# Antibody substitutions at a helix-and-loop surface of Cas2

The binder, an antibody Fv, covers a patch of helices and adjoining loops on the CRISPR-associated protein Cas2 from Rhizobiaceae. This surface mixes acidic, basic and aromatic side chains with exposed backbone. All structures and binding effects described here are computed, and none has been measured.

Target sequence: MPPFILTFELVKKESAPLYRPLFRDLMRHGAHKYQLSCWLVNVANTAAEVHDYYQRFLLENDRLMVSELTHNHKHERYHKDTDSWIEANPPFR

Starting Fv: VH: QVQLQQPGAELVKPGASVKLSCKASGYTSTDSSIHWVKQRPGRGLEWIGRINIERGGAAYNEKFKSKATLTVDKPSSTAYMALSSLTSADSAVYYCARWNSRRRRNGLYWGQGTTLTVSS VL: QAVVTQESALTTSPGETVTLTCRSSTGAVAAGYYANWVQEKPDHLFTGLIGGNGVRIPGVPARFSGSLIGDKAALTITGGQTEDEAIYFCALYGLQEAVFGGGTKLTVL

The two are predicted to dock like this:
């Protein structure tokens, strides 16, 4: 299963109660938050399927981008668990 | 327009394995997955699993994890379902279907089904 | 995994409006699923009708509409036709998985 990068631009604060279903659902799918409004999720889907699924939790003017994470990536100073998460959920290519 | 081509019938013996095919044509499949569905008379439809035809990532109904293996051949745009250790309970019609979850391109396309008969 | 429940059978007449429902054992459909509706006619002819809860598939007659009503998904046939006699399956799909209902046999008399 390939990991995907999900990035949000939310018109309200992330702490707003209306976004709780979004974050609950991401955690239910084993997603990992690696920085503010940026998550990794490892699922057997296309990027379009992941995008259209999570759009249900967003307001009309919220923005969402979904992209596949590949081996050609670099990260520094993210949450300490990000390396472990990627090791357990390695890129498909 | 997406079309899904499946063989009409397969006859196999108990204990054998079979590999059912689903050839996609018309539209490239980068935006959707191929789903596999089992139908037995009087038992409705059972979802077996899904596979990303572009990348080969699969997810399964837990009931079928030990029975079915989903694979793809990207150059031919063909999805496969291998069924192992066949018994009479595996006799059914097996469909492949393409589901697209995008609002503007939401589509439900079904193959014609392969009738699998497991008989001595 | 969710159990998806549909009416086993419904009867209607030509010209009448009928609504088929689809319920998840895990709670409201909107909480984690989208609903797809498919029609099965004789000889295992499957036709997609509605996806994404309410988006009509191209080529499907306008009398078919999908919606969420309370905790359920619904398929409404407004002004039913004799050729609408068929079995109608609801499929609830989440992110990776899907679950089918048992199907509703619609009889048009």
């Amino acid at each position: 299963m390939p990991p995907f990068i999900l990035t949000f631009e939310l018109v309200k604060k992330e702490s707003a109660p209306l976004y709780r279903p979004l974050f609950r659902d991401l955690m239910r799918h084993g997603a990992h938050k690696y920085q503010l409004s940026c998550w990794l999720v490892n699922v057997a889907n296309t990027a379009a399927e992941v995008h259209d699924y999570y759009q249900r939790f967003l307001l009309e003017n919220d923005r969402l981008m979904v992209s596949e994470l590949t081996h050609n990536h670099k990260h520094e100073r993210y949450h300490k668990d990000t390396d472990s998460w990627i090791e357990a959920n390695p890129p498909f290519r | 327009q997406v079309q899904l081509q499946q063989p009409g019938a397969e006859l196999v013996k108990p204990g054998a394995s079979v590999k059912l095919s689903c050839k996609a044509s018309g539209y490239t499949s980068t935006d959707s997955s191929i789903h596999w569905v089992k139908q037995r008379p009087g038992r409705g439809l059972e979802w077996i699993g899904r596979i990303n035809i572009e990348r080969g990532g699969a997810a399964y109904n837990e009931k079928f994890k030990s029975k079915a293996t989903l694979t793809v051949d990207k150059p031919s745009s063909t999805a496969y379902m291998a069924l192992s250790s066949l018994t009479s309970a595996d006799s059914a019609v097996y469909y492949c279907a393409r589901w697209n979850s995008r609002r503007r391109r939401n589509g439900l396309y079904w193959g014609q089904g392969t009738t699998l008969t497991v008989s001595s | 995994q969710a159990v998806v429940t549909q009416e086993s059978a419904l009867t209607t007449s030509p010209g009448e409006t009928v609504t088929l429902t689809c319920r998840s054992s895990t709670g409201a459909v909107a909480a984690g699923y989208y609903a797809n509706w498919v029609q099965e006619k004789p000889d295992h002819l499957f036709t997609g009708l509605i996806g994404g809860n309410g988006v009509r598939i191209p080529g499907v007659p306008a009398r078919f509409s999908g919606s969420l009503i309370g905790d359920k998904a619904a398929l409404t046939i407004t002004g039913g036709q004799t050729e609408d006699e068929a079995i109608y399956f609801c499929a609830l799909y989440g992110l990776q998985e899907a679950v089918f209902g048992g199907g509703t046999k619609l009889t048009v008399l």

Numbering is sequential along each chain. Binder residues carry the prefix VH or VL, and unprefixed residues belong to the target.

In the starting model, VH S33 and VH R50 engage the helical residue E49, while VH R102 rests on D52. VL CDR-L1 lies against Y53 and R56, and VL L95 sits among H29, V43, N45, V50, Y53 and Y54. Each design is built on the current lead, initially this Fv, and compared with it.

## VH A58T and VL Y33H

With VH A58T and VL Y33H together, predicted affinity falls sharply. In the starting Fv, VH A58 in CDR-H2 only grazes M1 and A44, and the backbone of VL Y33 in CDR-L1 hydrogen-bonds to R56. The variant has no reliable pose, so its contacts are unknown and the loss cannot be assigned to either substitution. Neither is kept.

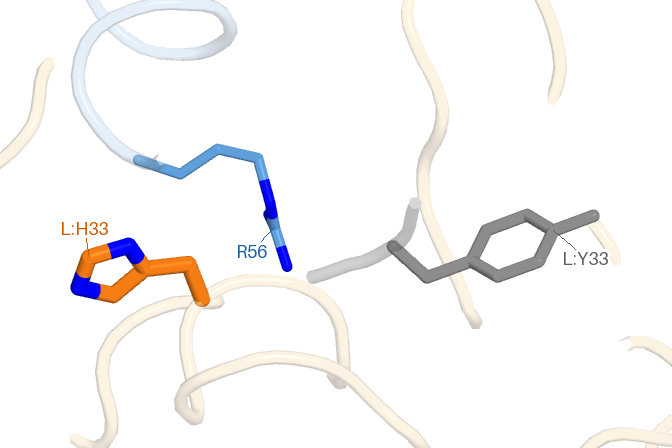
VL Y33H near R56, overlaid on the earlier pose, with the old side chain gray, the new one orange and target residues blue. These views use one predicted model apiece and draw its polar contacts as dashes; the text follows the consensus of the predictions, so the two can differ.

## VH G57N

VH G57N is expected to reduce affinity. The CDR-H2 glycine makes marginal contact with A44, and the asparagine variant cannot be placed with confidence. A polar amide may be a poor match here, since it costs energy to remove from water unless it finds hydrogen-bond partners. The starting Fv remains the current lead.

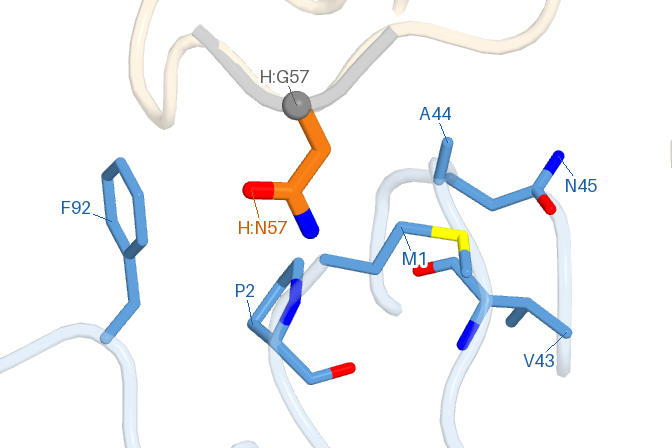
VH G57N overlaid on the earlier pose, with M1, P2, V43, A44, N45 and F92.

## VH R102P

Predicted affinity is essentially unchanged by VH R102P in CDR-H3. Proline still packs against D52, but the backbone hydrogen bond to that residue disappears, as does the one from the VH S33 backbone to E49. Neighbouring residues appear to compensate: VH S101 gains a hydrogen bond to D52, and both it and VH R103 now lie against that aspartate. The substitution is not carried forward.

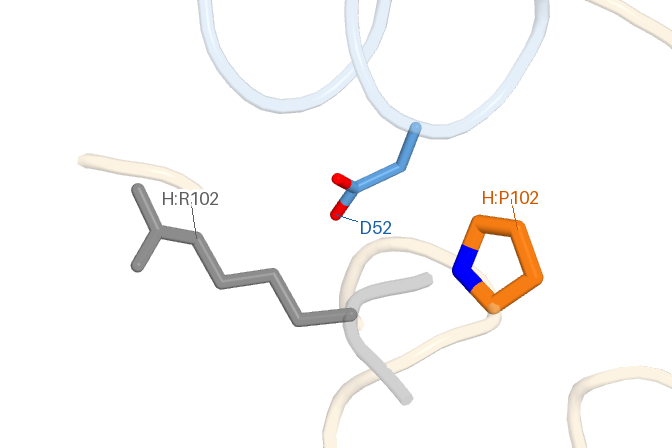
VH R102P beside D52, with the old binder overlaid on the new pose.

## VH G57I

Predicted affinity rises with VH G57I. Where glycine only brushes A44, isoleucine packs against P2, A44 and N45. Elsewhere, VH N52 gains a hydrogen bond to E49, the VL G32 backbone gains one to Y53, and VL Q96 settles against A44, although the VH S33 backbone bond to E49 is lost. Given the asparagine result, this loop surface seems to favor nonpolar bulk over added size alone. This design becomes the current lead.

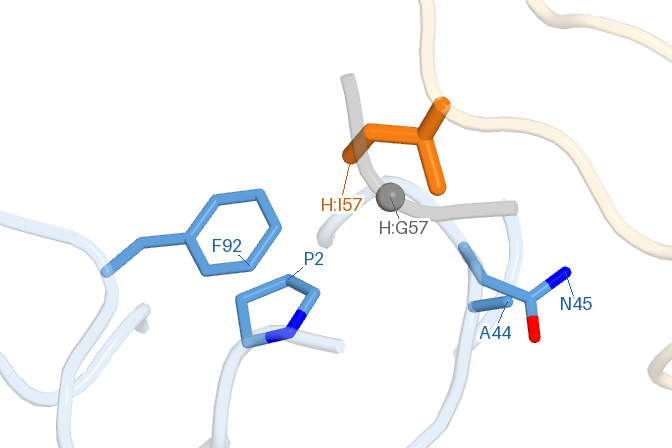
VH G57I with P2, A44, N45 and F92.

## VH A58I

VH A58I leaves predicted affinity about the same. Like the alanine it replaces, isoleucine makes only glancing contact with A44, so the extra bulk finds little to cover. VH I57 gains contact with T46, while the bond from VH N52 to E49 and the packing of VL Q96 on A44 are lost. The current lead keeps alanine.

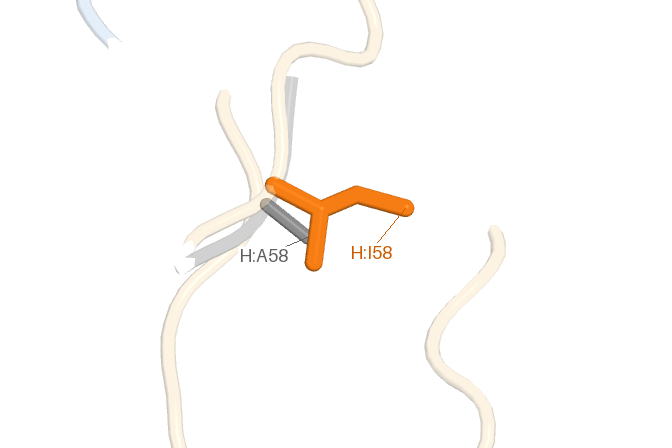
VH A58I, with no target residue near enough to be drawn.

## VH R55E and VL Y34Q

The combination of VH R55E and VL Y34Q is expected to enhance affinity. VH R55 in CDR-H2 forms a salt bridge with E68 but also sits near the like-charged R93. Glutamate gives up the E68 interaction and pairs with R93, still resting on T46. VH I57 also reaches T46.

In CDR-L1, VL Q34 retains contact with R56 but loses the tyrosine's packing on Y53 and its hydrogen bond to the D52 backbone. The VL Y33 backbone bond to R56 and the packing of VL Q96 on A44 also go. Turning repulsion into attraction at R93 is a plausible source of the gain, but neither substitution is tested alone. Both enter the current lead.

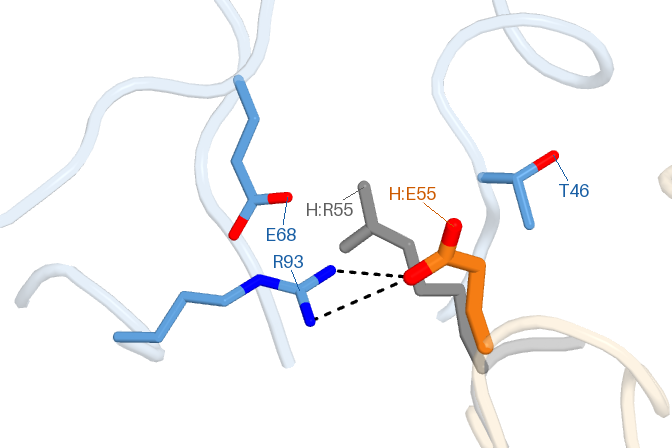
VH R55E with T46, E68 and R93.

## VL G32A and VL L95Q

Predicted affinity is much lower with VL G32A and VL L95Q. In the current lead, the VL G32 backbone hydrogen-bonds to Y53, while VL L95 in CDR-L3 nestles among H29, V43, N45 and Y53 and bonds to N45 through its backbone. No dependable pose emerges for the variant. Glutamine may suit this largely nonpolar site poorly, and alanine may restrict CDR-L1, but their effects cannot be separated. Both are dropped.

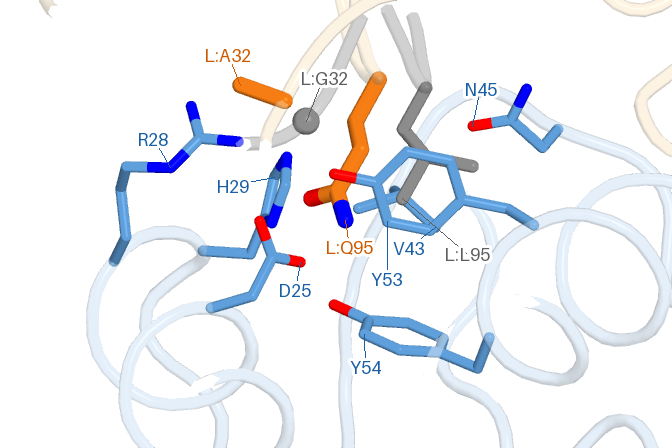
VL L95Q and VL G32A overlaid on the earlier pose, with D25, R28, H29, V43, N45, Y53 and Y54.

## VL Y33I

On substituting VL Y33I, predicted affinity falls. The tyrosine now only skims R56, and isoleucine makes no consistent contact with the target. The VL G32 backbone even gains a hydrogen bond to R56, so the contacts do not readily explain the decline. The aromatic ring may help shape CDR-L1, and it stays in the current lead.

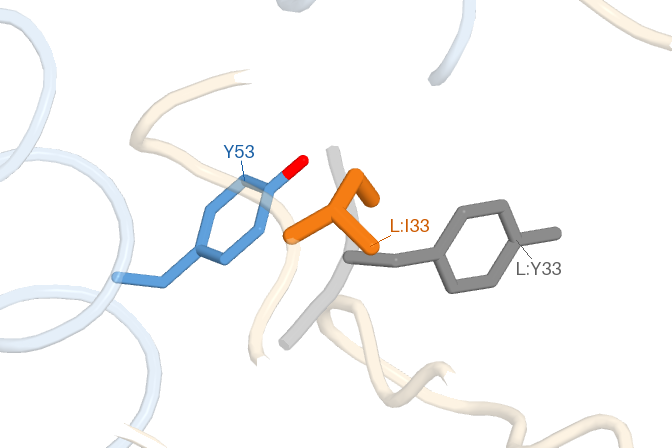
VL Y33I near Y53.

## VL A31V and VL Q34F

Pairing VL A31V with VL Q34F is expected to reduce affinity considerably. Valine loses the alanine's faint contact with D25 and R28, whereas phenylalanine packs against both Y53 and R56. The backbones of VL A30 and VL Y33 regain hydrogen bonds to R56, and VH D31 no longer lies close to the like-charged D52, although VH I57 leaves T46. These mostly favorable-looking changes do not account for the result, a reminder that added contacts need not improve a prediction. The pair is not retained.

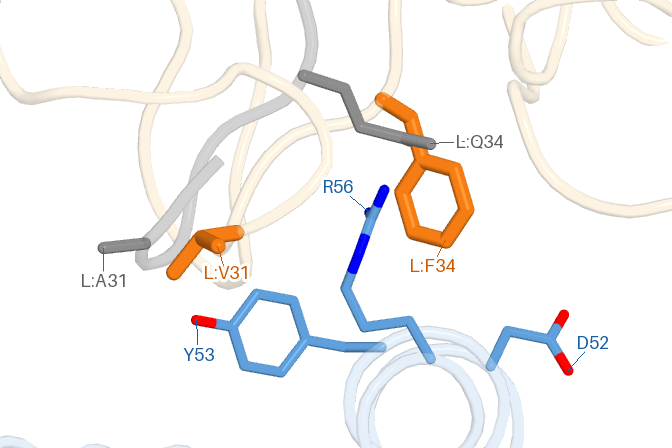
VL Q34F and VL A31V with D52, Y53 and R56.

## VH S33A and VL Q96E

Predicted affinity falls steeply when VH S33A accompanies VL Q96E. Alanine lacks the hydroxyl with which the CDR-H1 serine hydrogen-bonds to E49, and VH I57 loses contact with P2. In CDR-L3, glutamate preserves the glutamine's packing on V43 and its bond to the A44 backbone, and adds packing on A44. However, it brings a charge to these uncharged residues without forming a salt bridge. Either the missing hydroxyl or the unpaired charge could be costly, and the current lead stands.

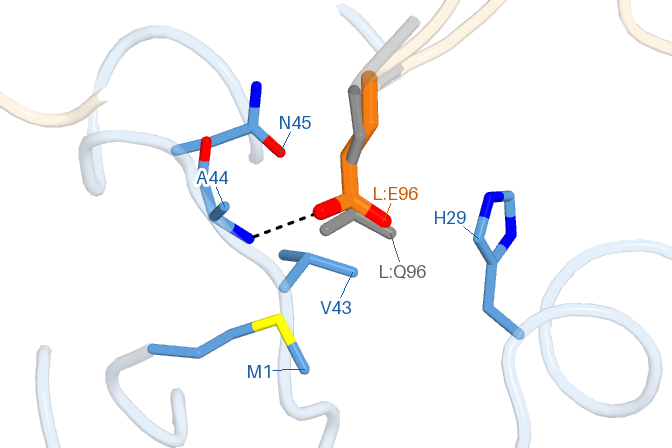
VL Q96E with M1, H29, V43, A44 and N45.

## VL G94D

VL G94D gives a far lower predicted affinity. The CDR-L3 glycine is only lightly in contact with Y53, whereas aspartate packs against H29 and Y53 and forms a salt bridge with R28. Other contacts shift too: VH S101 meets Y53, VH R103 bonds to the L58 backbone, and VL L95 reaches Y54. Meanwhile, VL Q96 loses its bond to the A44 backbone, and VH R102 loses the salt bridge it makes with D52 in the current lead. This rearrangement, perhaps with the cost of partly burying a charge, seems to outweigh the new ion pair. Glycine is kept.

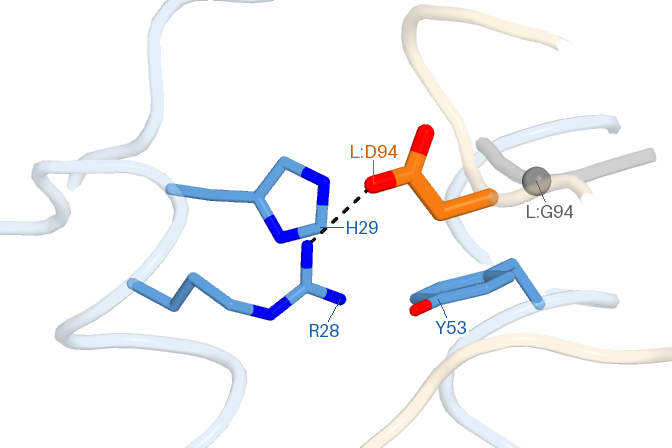
VL G94D with R28, H29 and Y53.

## VH W99D

Predicted affinity is higher with VH W99D. Neither residue makes persistent contact with the target from this CDR-H3 position. The unfavorable approach of VH D31 to D52 disappears, but so does the salt bridge between VH R102 and D52. The contacts thus leave the gain unexplained, and an indirect effect on loop shape is one possibility. The substitution joins the current lead.

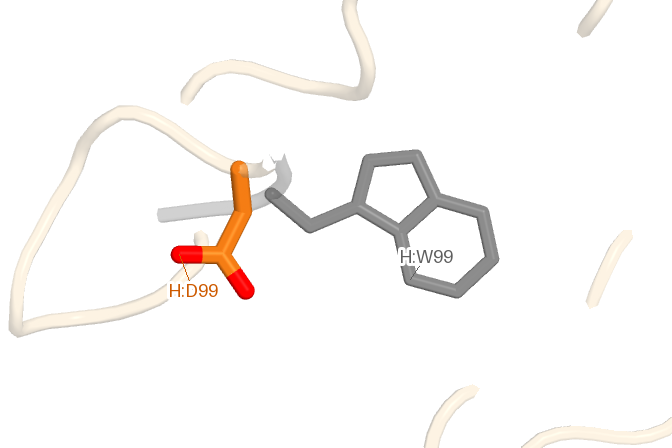
VH W99D, with no target residue within drawing range.

## VL L95T

With VL L95T alone, predicted affinity falls markedly, and the model yields no trustworthy pose. Threonine is shorter and more polar than leucine, and probably cannot fill the space among H29, V43, N45 and Y53. The result is consistent with the earlier glutamine design and, without a second substitution to confound it, points to the importance of the leucine side chain. The current lead is unchanged.

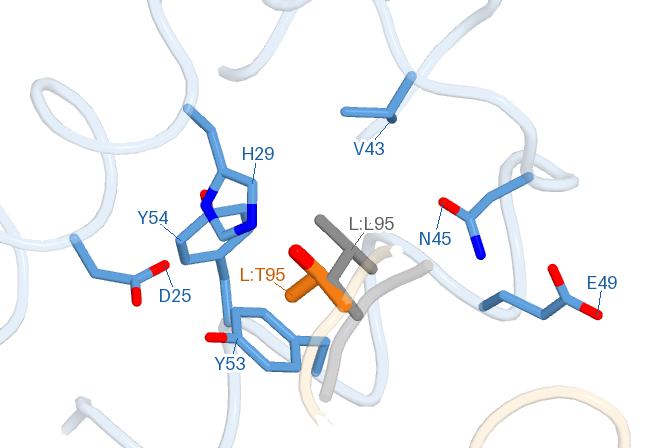
VL L95T overlaid on the earlier pose, with D25, H29, V43, N45, E49, Y53 and Y54.

## VH R50F and VH I57L

Together, VH R50F and VH I57L are expected to reduce affinity greatly. In the current lead, VH R50 in CDR-H2 forms a salt bridge with E49 and hydrogen-bonds to the A44 backbone, while VH I57 covers A44, N45 and T46. The variant's placement is uncertain. Phenylalanine can supply neither of the arginine's polar interactions, which makes it the likelier cause, but a poorer fit of leucine is not excluded. Neither is adopted.

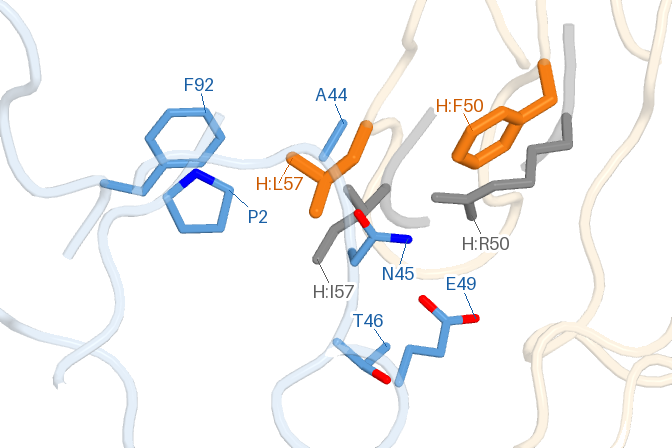
VH I57L and VH R50F with P2, A44, N45, T46, E49 and F92.

## VL Y93V

VL Y93V is expected to enhance affinity. Neither tyrosine nor valine at this CDR-L3 position touches the target consistently. The change in contacts appears in the other chain, where VH R102 now packs against A48, E49 and D52. The smaller side chain may let CDR-H3 settle closer to the target helix. This design becomes the current lead.

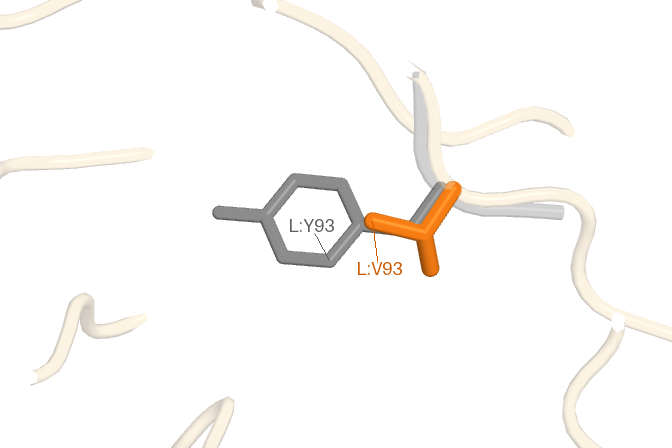
VL Y93V, with no target residue close enough to appear.

## Overall result and target preferences

The best design carries VH R55E, VH G57I, VH W99D, VL Y34Q and VL Y93V. Its predicted affinity is far higher than that of the starting Fv, and its interface is modelled with confidence.

Final Fv: VH: QVQLQQPGAELVKPGASVKLSCKASGYTSTDSSIHWVKQRPGRGLEWIGRINIEEGIAAYNEKFKSKATLTVDKPSSTAYMALSSLTSADSAVYYCARDNSRRRRNGLYWGQGTTLTVSS VL: QAVVTQESALTTSPGETVTLTCRSSTGAVAAGYQANWVQEKPDHLFTGLIGGNGVRIPGVPARFSGSLIGDKAALTITGGQTEDEAIYFCALVGLQEAVFGGGTKLTVL

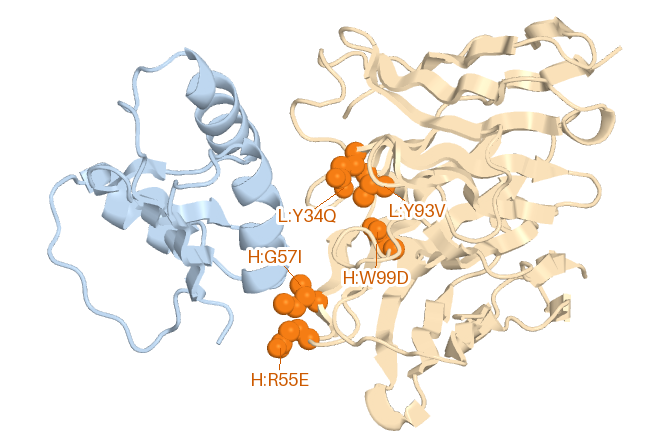
The final complex, with the target pale blue, the binder pale orange and side chains that differ from the start shown as orange spheres.

The predictions favor nonpolar side chains at two sites: leucine at VL 95, among H29, V43, N45 and Y53, and isoleucine at VH 57, against P2, A44 and N45. Around E49, the model places a positive charge at VH 50 and hydrogen-bond donors at VH 33 and VH 52. An acidic VH 55 complements R93, although its benefit is seen only alongside VL Q34, which rests on R56. VH R102 pairs with D52, but proline is tolerated there in the starting Fv. The backbone of VL G32 bonds to Y53, and VL Q96 bonds to the A44 backbone.

Away from direct contact, the predictions prefer aspartate at VH 99 and valine at VL 93 to the original aromatic residues, yet tyrosine to isoleucine at VL 33. They argue against polar replacements at VL 95 or VH 57, and against aspartate at VL 94 despite its salt bridge. Removing the polar partners of E49 also appears unfavorable, though that evidence comes only from paired substitutions.